# Nanobody substitutions against the HIV-1 integrase catalytic domain

The surface covered by the binder in this study was a patchwork of helices and loops, mixing nonpolar, polar and charged residues, on the integrase catalytic domain of the Gag-Pol polyprotein from HIV-1 group M subtype B. All structures and effects on binding described here came from computational prediction, and none was measured in a laboratory.

Target sequence: VDCSPGIWQLDCTHLEGKIILVAVHVASGYIEAEVIPAETGQETAYFILKLAGRWPVKVIHTDNGSNFTSTTVKAACWWAGIKQEFGIPYNPQSQGVVESMNKQLKQIIGQVRDQAEHLKTAVQMAVFIHNFKRKGGIGGYSAGERIVDII

Starting nanobody (VHH): EVQLVESGGGLVQAGGSLRLFCAASGFTIRRYNIAWLRQAPGKRREWVAYILFYGKTFYADSVRDRFTISRDNAKNTVSLQMNSLKPEDTAIYFCAAEFYGVYLDPDDEDGFQHWGQGTQVTVSS

A model of the two together, with the target as the first chain:
């Protein structure tokens, strides 16, 4: 069974002493991100359930961080019918895509940072810009358009 | 060994048709977006057709309505049907593969991980 449409990569990243949880829909480059108050299994499980309530999530790839290996996250994945896998999705070239997305997200946050008092607002502004900007003037369309086509 | 191999090029009269094929080996195209690009003598290489891994297609304005790109994941091939050919279509045609998560601009050739060697298409007047 081809799970490509349902494959997401989750990662935690840090900015301004705060924690940002990022989910990338691998096939489209569409992201969801959220500032979380603590890097815990509880916060991670909640984020996963919010994601699965909005998109047909089948597989989540994560690193082996303690918040991703917690029994709370395992229970959330079980409840939602999500297969949890550790490591990056197969294909060496896809490894650079996830790292590039985190870098790109932080660059966009930096570009809008002075327009919002709170980092959480700047993060959501950056998510919007990333998901709905079109590349160049030819053929390409936004990550938001791609995920809708794929799912 | 990872390869893309183009075939189907040749000499054709203006107004005629050709079908190019791009066969992949050493990897499956299922999770790849595939482009056809062409390079005329003395000119920069330009993309002409682009097909996403799930089948959505894009065409350069110069070939719209004359060229059709399609993929066959079971045979691990992509094809380019070229109709109503013009002398300005004369070029070496390349296929190139981009892993689906990259989603770079088809004008940005650095986004393609695998390239074919090219096949010559010559359209006589």
């Amino acid at each position: 069974v081809d799970c490509s449409p349902g494959i997401w990569q989750l990662d935690c990243t840090h900015l301004e002493g705060k924690i940002i949880l990022v989910a990338v829909h691998v096939a489209s480059g569409y992201i969801e991100a959220e500032v979380i108050p603590a890097e815990t299994g509880q916060e991670t499980a909640y984020f996963i359930l919010k994601l699965a309530g909005r998109w047909p999530v089948k597989v989540i790839h994560t690193d082996n961080g303690s918040n991703f290996t917690s029994t709370t996250v395992k229970a959330a994945c079980w409840w939602a019918g999500i297969k949890q896998e550790f490591g990056i999705p197969y294909n060496p070239q896809s490894q650079g895509v996830v790292e590039s997305m985190n870098k790109q997200l932080k660059q966009i946050i930096g570009q809008v940072r002075d327009q919002a008092e709170h980092l959480k607002t700047a993060v959501q502004m950056a998510v919007f810009i990333h998901n709905f900007k079109r590349k160049g003037g030819i053929g390409g369309y936004s990550a938001g358009e791609r995920i809708v086509d794929i799912i | 060994e990872v390869q893309l191999v183009e075939s189907g090029g040749g000499l054709v009269q203006a107004g005629g048709s050709l079908r190019l094929f791009c066969a992949a080996s050493g990897f499956t195209i299922r999770r790849y977006n595939i482009a056809w690009l062409r390079q005329a003598p003395g000119k920069r290489r330009e993309w002409v057709a682009y097909i996403l891994f799930y089948g959505k297609t894009f065409y350069a304005d110069s070939v719209r309505d004359r060229f059709t790109i399609s993929r066959d994941n079971a045979k691990n091939t992509v094809s380019l049907q070229m109709n109503s050919l013009k002398p300005e279509d004369t070029a070496i045609y390349f296929c190139a593969a981009e892993f689906y998560g990259v989603y770079l601009d088809p004008d940005d050739e650095d986004g393609f991980q695998h390239w074919g060697q090219g096949t010559q298409v010559t359209v006589s007047s």

Residues were numbered sequentially along each chain, without an antibody numbering scheme. In each trial, a script made one or more substitutions in the best binder so far, called the incumbent, and the variant was compared with it.

## The three CDR loops

Trial 1 made T28D in CDR1. The starting design had no reliable placement on the target, so T28 had no assignable partners. Predicted binding was reduced. The variant, with its added negative charge, could not be placed either, leaving the cause unknown.

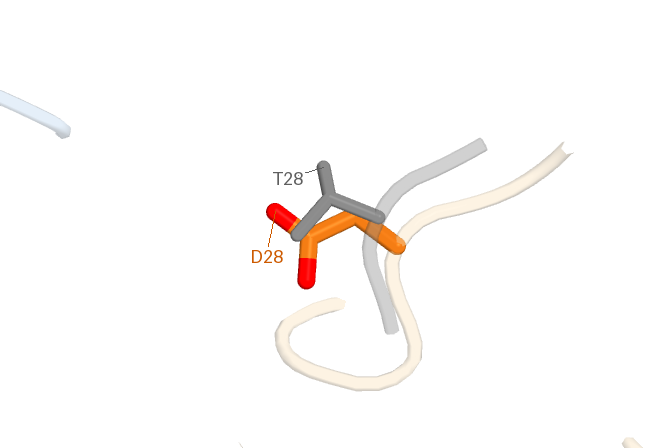
T28D, with the old side chain gray and the new one orange; target residues, otherwise blue, are too distant to be drawn. Dashes in these pictures mark polar contacts in a single prediction; only those that persist from model to model count as bonds in the text.

Trial 2 combined R30Y in CDR1 with Y100H and Q113H in CDR3, all at positions with undefined contacts. The predicted effect was negative. The binding geometry stayed uncertain, and the loss could not be traced to any one substitution.

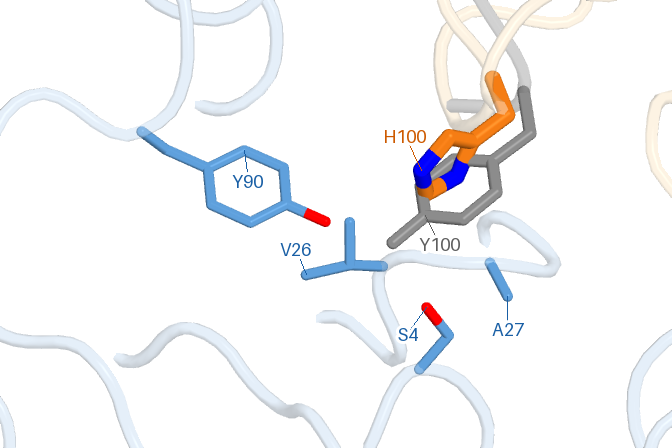
Y100H with target residues S4, V26, A27 and Y90.

In trial 3, L104Y exchanged a CDR3 leucine, whose partners were unknown, for a larger aromatic residue. Predicted binding was essentially unchanged, and the starting design was kept. The tyrosine brought no dependable pose.

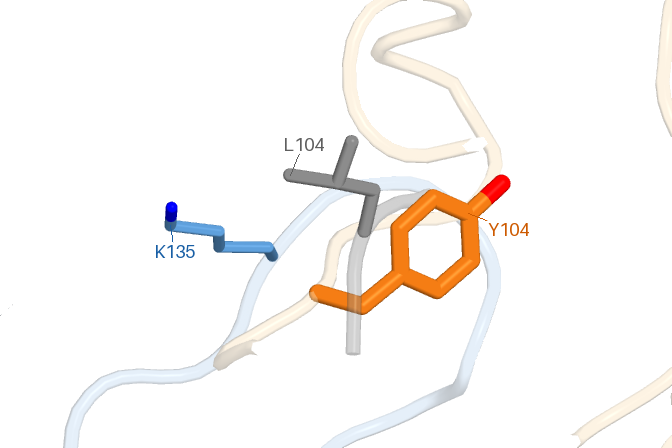
L104Y with target residue K135.

Trial 4 introduced K56S in CDR2, shortening a positively charged side chain that had no established contacts. This reduced predicted binding. The lysine's length or charge may have mattered, but the complex was too uncertain to show how.

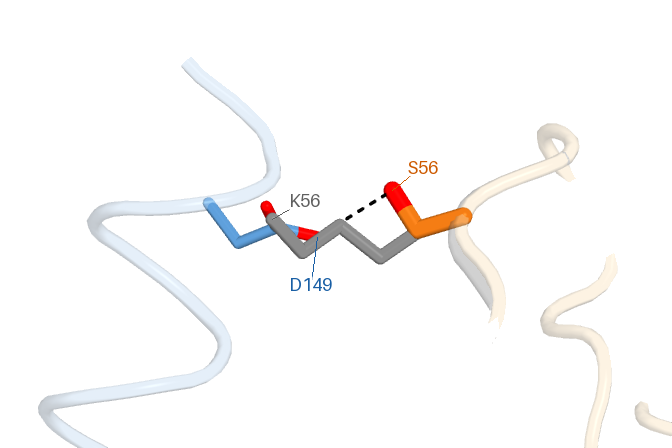
K56S with target residue D149, the old binder overlaid on the new pose.

Trial 5 joined Y54L in CDR2 to L104E and D107K in CDR3, again without known partners for the old residues. The set had a negative predicted effect. With a ring removed, two charges altered and no trustworthy pose, the cause remained open.

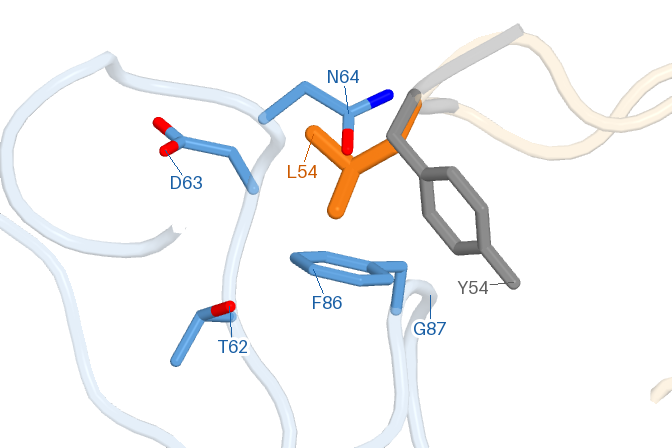
Y54L with target residues T62, D63, N64, F86 and G87, the old binder overlaid on the new pose.

## CDR1 and the start of CDR3

Trial 6 made R30K in CDR1, replacing an arginine of undetermined contacts while keeping its positive charge. Predicted binding improved slightly, and the variant became the incumbent. The nanobody could now be placed with confidence, with K30 resting against target D2. Lysine may have fitted beside this acidic residue more easily than the bulkier arginine, although no salt bridge was seen between them.

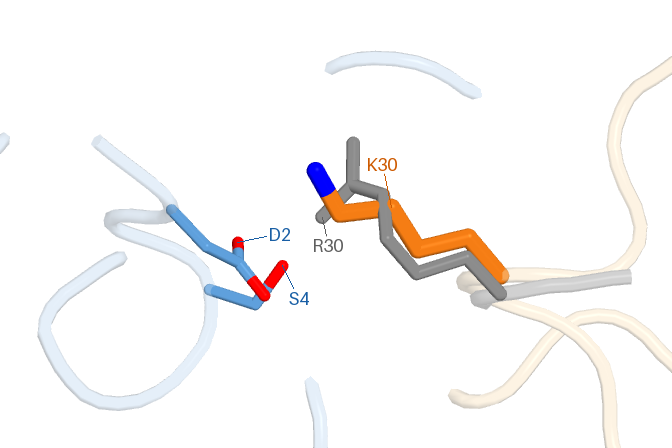
R30K with target residues D2 and S4.

In trial 7, Y100M replaced a CDR3 tyrosine that lay against target S4, V26 and A27. Predicted binding stayed about level, and the substitution was not kept. M100 touched target V26, A27 and Y90. Binder Y54 gained a hydrogen bond to target Y141, binder K56 formed a salt bridge with target D149, and binder F99 traded target N91 for V26. The flexible methionine apparently suited this nonpolar patch, but the added polar contacts brought no net benefit.

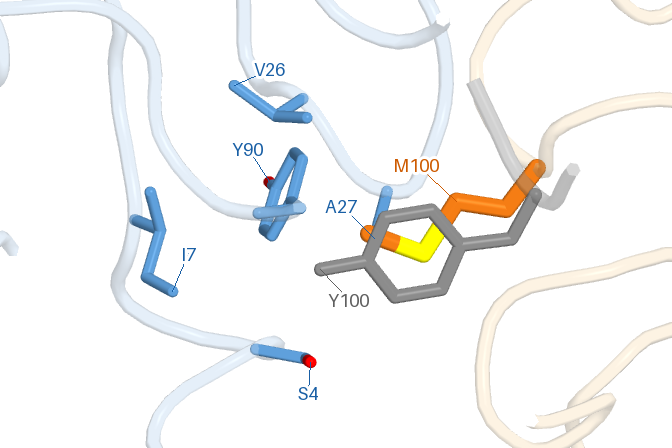
Y100M with target residues S4, I7, V26, A27 and Y90.

Trial 8 tested R31Y in CDR1, where the arginine formed a salt bridge with target D2 and a hydrogen bond to S4. The predicted effect was neutral, leaving the incumbent in place. Y31 lay along target V1, D2 and C3 and hydrogen-bonded to the V1 backbone. The pose shifted: among other changes, binder Y32 reached target Q93, while binder F58 and P106 left target I138. Gains and losses plausibly cancelled.

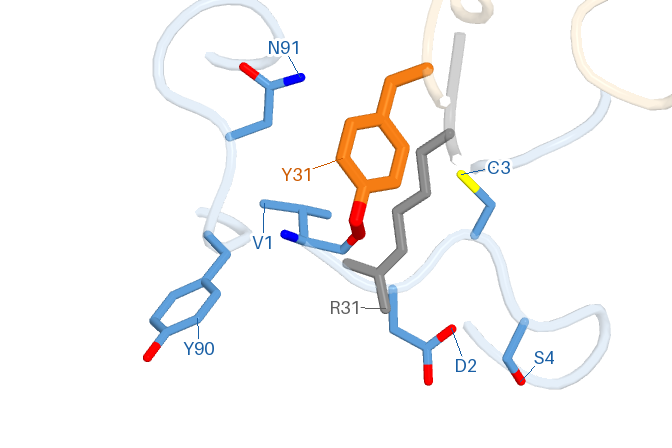
R31Y with target residues V1, D2, C3, S4, Y90 and N91.

Trial 9 combined K30R and R31S with E109D in CDR3. K30 had touched target D2, R31 had bonded to D2 and S4, and E109 had no persistent partner. Predicted binding was about the same, and the variant was set aside. It lacked a reliable pose, so contacts could not explain the result.

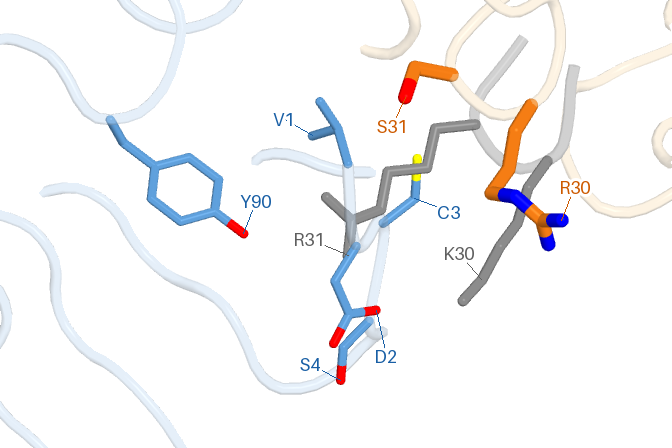
R31S and K30R with target residues V1, D2, C3, S4 and Y90.

Trial 10 made Y100I, putting a branched aliphatic residue in place of the ring that met target S4, V26 and A27. No appreciable change in predicted binding followed, and the incumbent stood. The placement became uncertain, so the isoleucine's fit could not be judged.

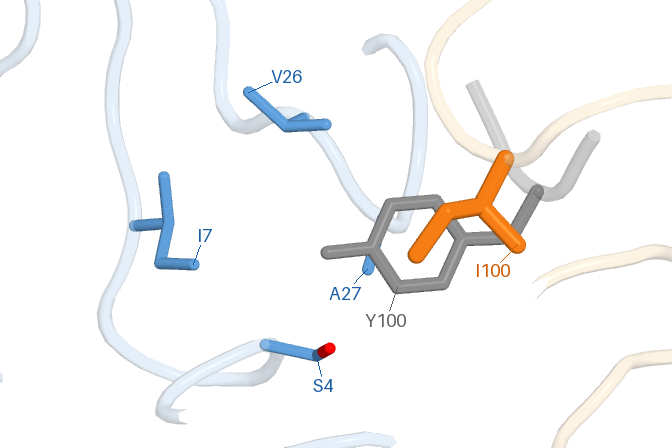
Y100I with target residues S4, I7, V26 and A27.

Trial 11 brought together I29L, R31Y and Y100M. I29 in CDR1 had no lasting target contact, R31 bonded to target D2 and S4, and Y100 covered target S4, V26 and A27. Predicted binding improved, and all three substitutions were carried forward. L29 stayed off the target, whereas Y31 and M100 both met target Y90, with M100 also touching A27. Binder F99 exchanged target N91 for S94. Since R31Y and Y100M had each been neutral alone, they may have cooperated in forming a nonpolar surround for the Y90 ring. I29L was never isolated and could also have contributed by reshaping CDR1.

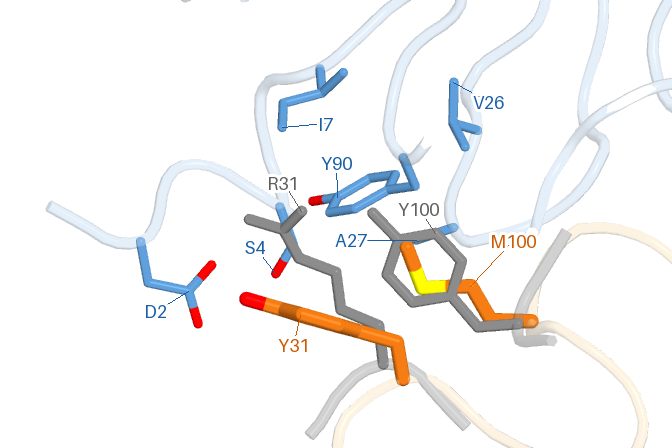
Y100M and R31Y with target residues D2, S4, I7, V26, A27 and Y90.

## CDR2 and the span of CDR3

In trial 12, D105E lengthened an acidic CDR3 residue that only grazed target K135. Predicted binding was effectively unchanged, so aspartate was retained. E105 lay against target K135 and hydrogen-bonded to the G136 backbone. Binder F58 gained target G140, while binder P106 lost target I138. That loss, or the cost of ordering a longer side chain, may have offset the extra reach.

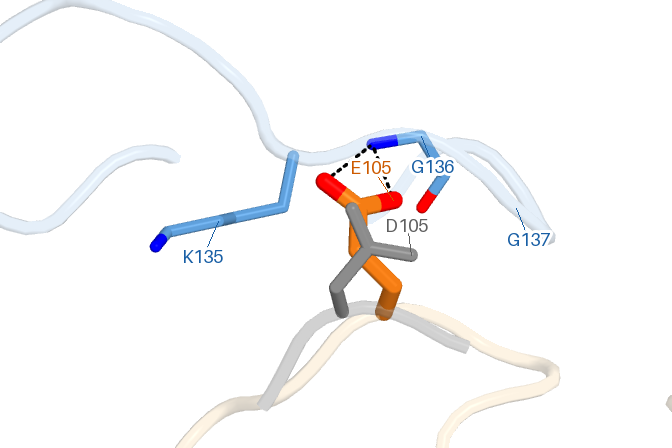
D105E with target residues K135, G136 and G137.

Trial 13 made Y54M in CDR2, where the tyrosine hydrogen-bonded to target D149 and sat against D149 and I150. The predicted effect was strongly negative, and no dependable pose remained. Methionine has neither a hydroxyl to donate to a carboxylate nor a rigid ring, which suggested that one or both helped anchor CDR2.

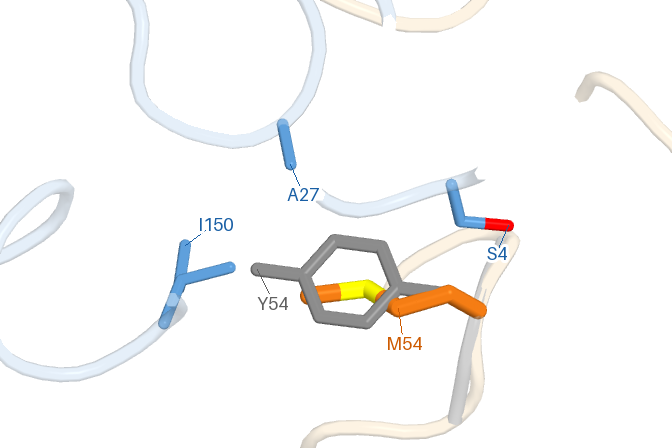
Y54M with target residues S4, A27 and I150, the old binder overlaid on the new pose.

Trial 14 combined I34T in CDR1 with M100Y and E109L in CDR3. Of the old residues, only M100 consistently touched the target, at A27 and Y90. Predicted binding was greatly reduced, and the nanobody could no longer be positioned reliably. Losing the methionine was one possible cause, but the other substitutions might also have disturbed the loops.

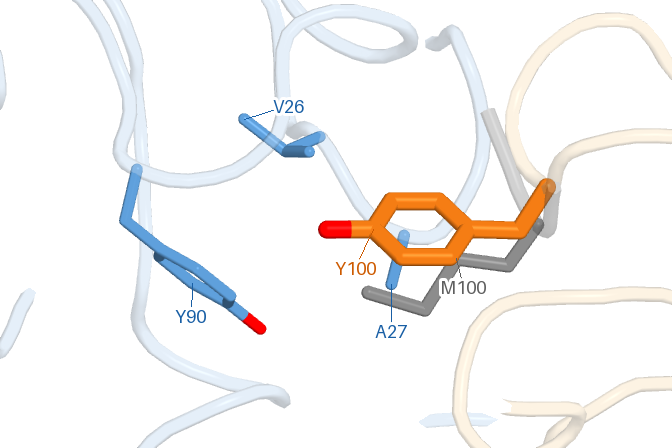
M100Y with target residues V26, A27 and Y90.

In trial 15, P106Y replaced a CDR3 proline that rested on target G136, G137 and I138. The predicted effect was positive, making this variant the incumbent. Y106 merely brushed target K135 and G136, but binder E98 gained a salt bridge with K135. The benefit was therefore probably indirect: removing proline's backbone constraint may have let CDR3 bring the opposite charges together.

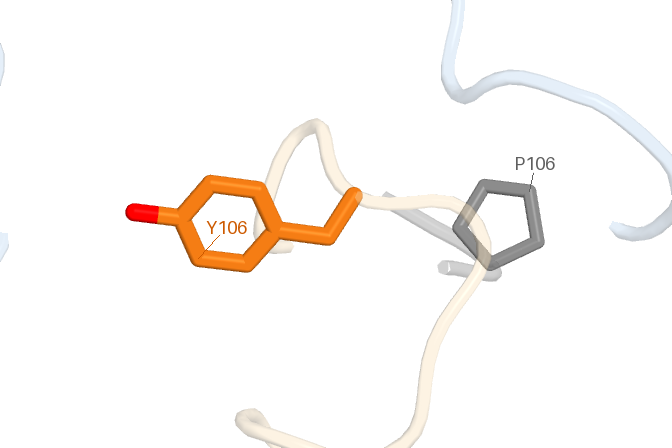
P106Y, the old binder overlaid on the new pose, with no target residue near enough to be drawn.

Trial 16 introduced D107Q, neutralizing a CDR3 residue without a stable target contact. Predicted binding was probably reduced, and aspartate was kept. Q107 also had no regular partner, although binder L104 newly touched target G29 and M101 and made a hydrogen bond through its backbone to target Q104. These added contacts did not explain the apparent decline.

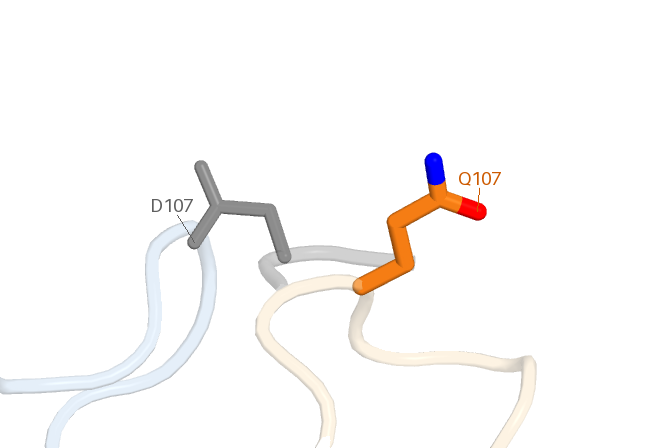
D107Q, the old binder overlaid on the new pose, with no target residue within drawing range.

Trial 17 made M100Y alone, replacing the methionine that lay against target A27 and Y90. A large reduction in predicted binding resulted, and the incumbent was retained. Y100 touched target C3, V26 and A27. Binder Y31 left target Y90 and hydrogen-bonded to the backbones of V1 and D2, binder F27 reached target Q93, and binder Y103 lost target S28 and R146. The bulkier ring likely disrupted the arrangement around Y90. Because tyrosine and methionine had been about equivalent in trial 7, the preference appeared to depend on the substitutions adopted since.

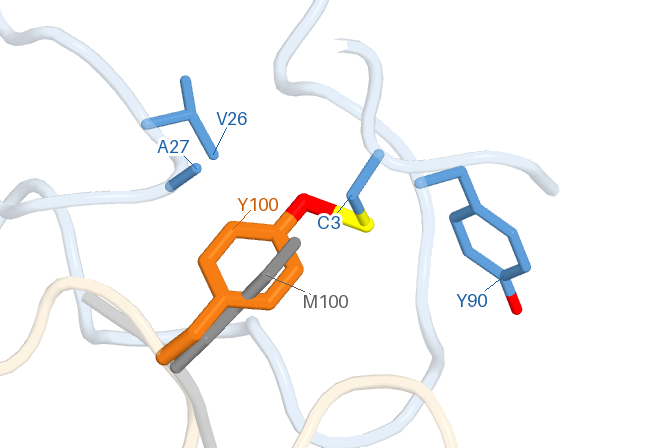
M100Y with target residues C3, V26, A27 and Y90.

## The whole interface

The best design overall came from trial 15 and carried I29L, R30K, R31Y, Y100M and P106Y. Its predicted binding was greatly improved over the start, and its interface was modelled with moderate confidence.

Final nanobody: EVQLVESGGGLVQAGGSLRLFCAASGFTLKYYNIAWLRQAPGKRREWVAYILFYGKTFYADSVRDRFTISRDNAKNTVSLQMNSLKPEDTAIYFCAAEFMGVYLDYDDEDGFQHWGQGTQVTVSS

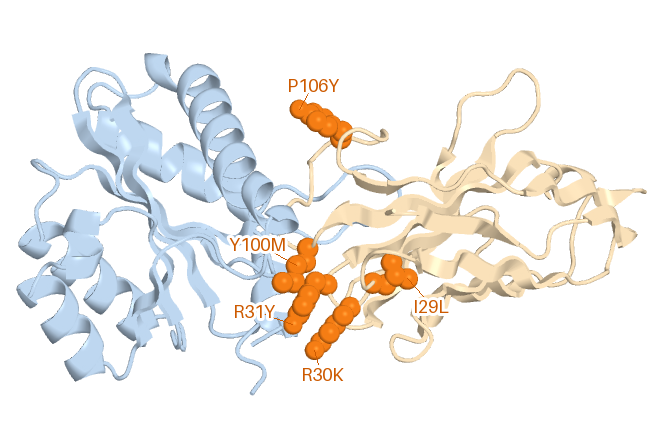
The final complex, with the target pale blue, the binder pale orange and side chains that differ from the start as orange spheres.

The predictions favored aromatic and flexible nonpolar side chains around target Y90, supplied by binder Y31, F99 and M100, with L29 and K30 retained in CDR1. They also favored tyrosine at binder position 54, against target D149 and I150, and tyrosine over proline at 106, which accompanied the pairing of acidic binder E98 with target K135.

Other positions carried much of the modelled interface, although of these only K56 was varied. Binder W47, Y50, K56 and F58 presented a largely aromatic face to the target loop from K135 to Y141. Binder Y32 hydrogen-bonded to target Q93, binder V102 met target V97, and binder Y103 hydrogen-bonded to the backbone of target A27.

The predictions argued against methionine at binder position 54, against restoring tyrosine at 100 once the other substitutions were present, and, less firmly, against D107Q. T28D and K56S were also disfavored in the starting design. Added contacts alone were a poor guide to improvement, and substitutions that were neutral singly remained worth testing together.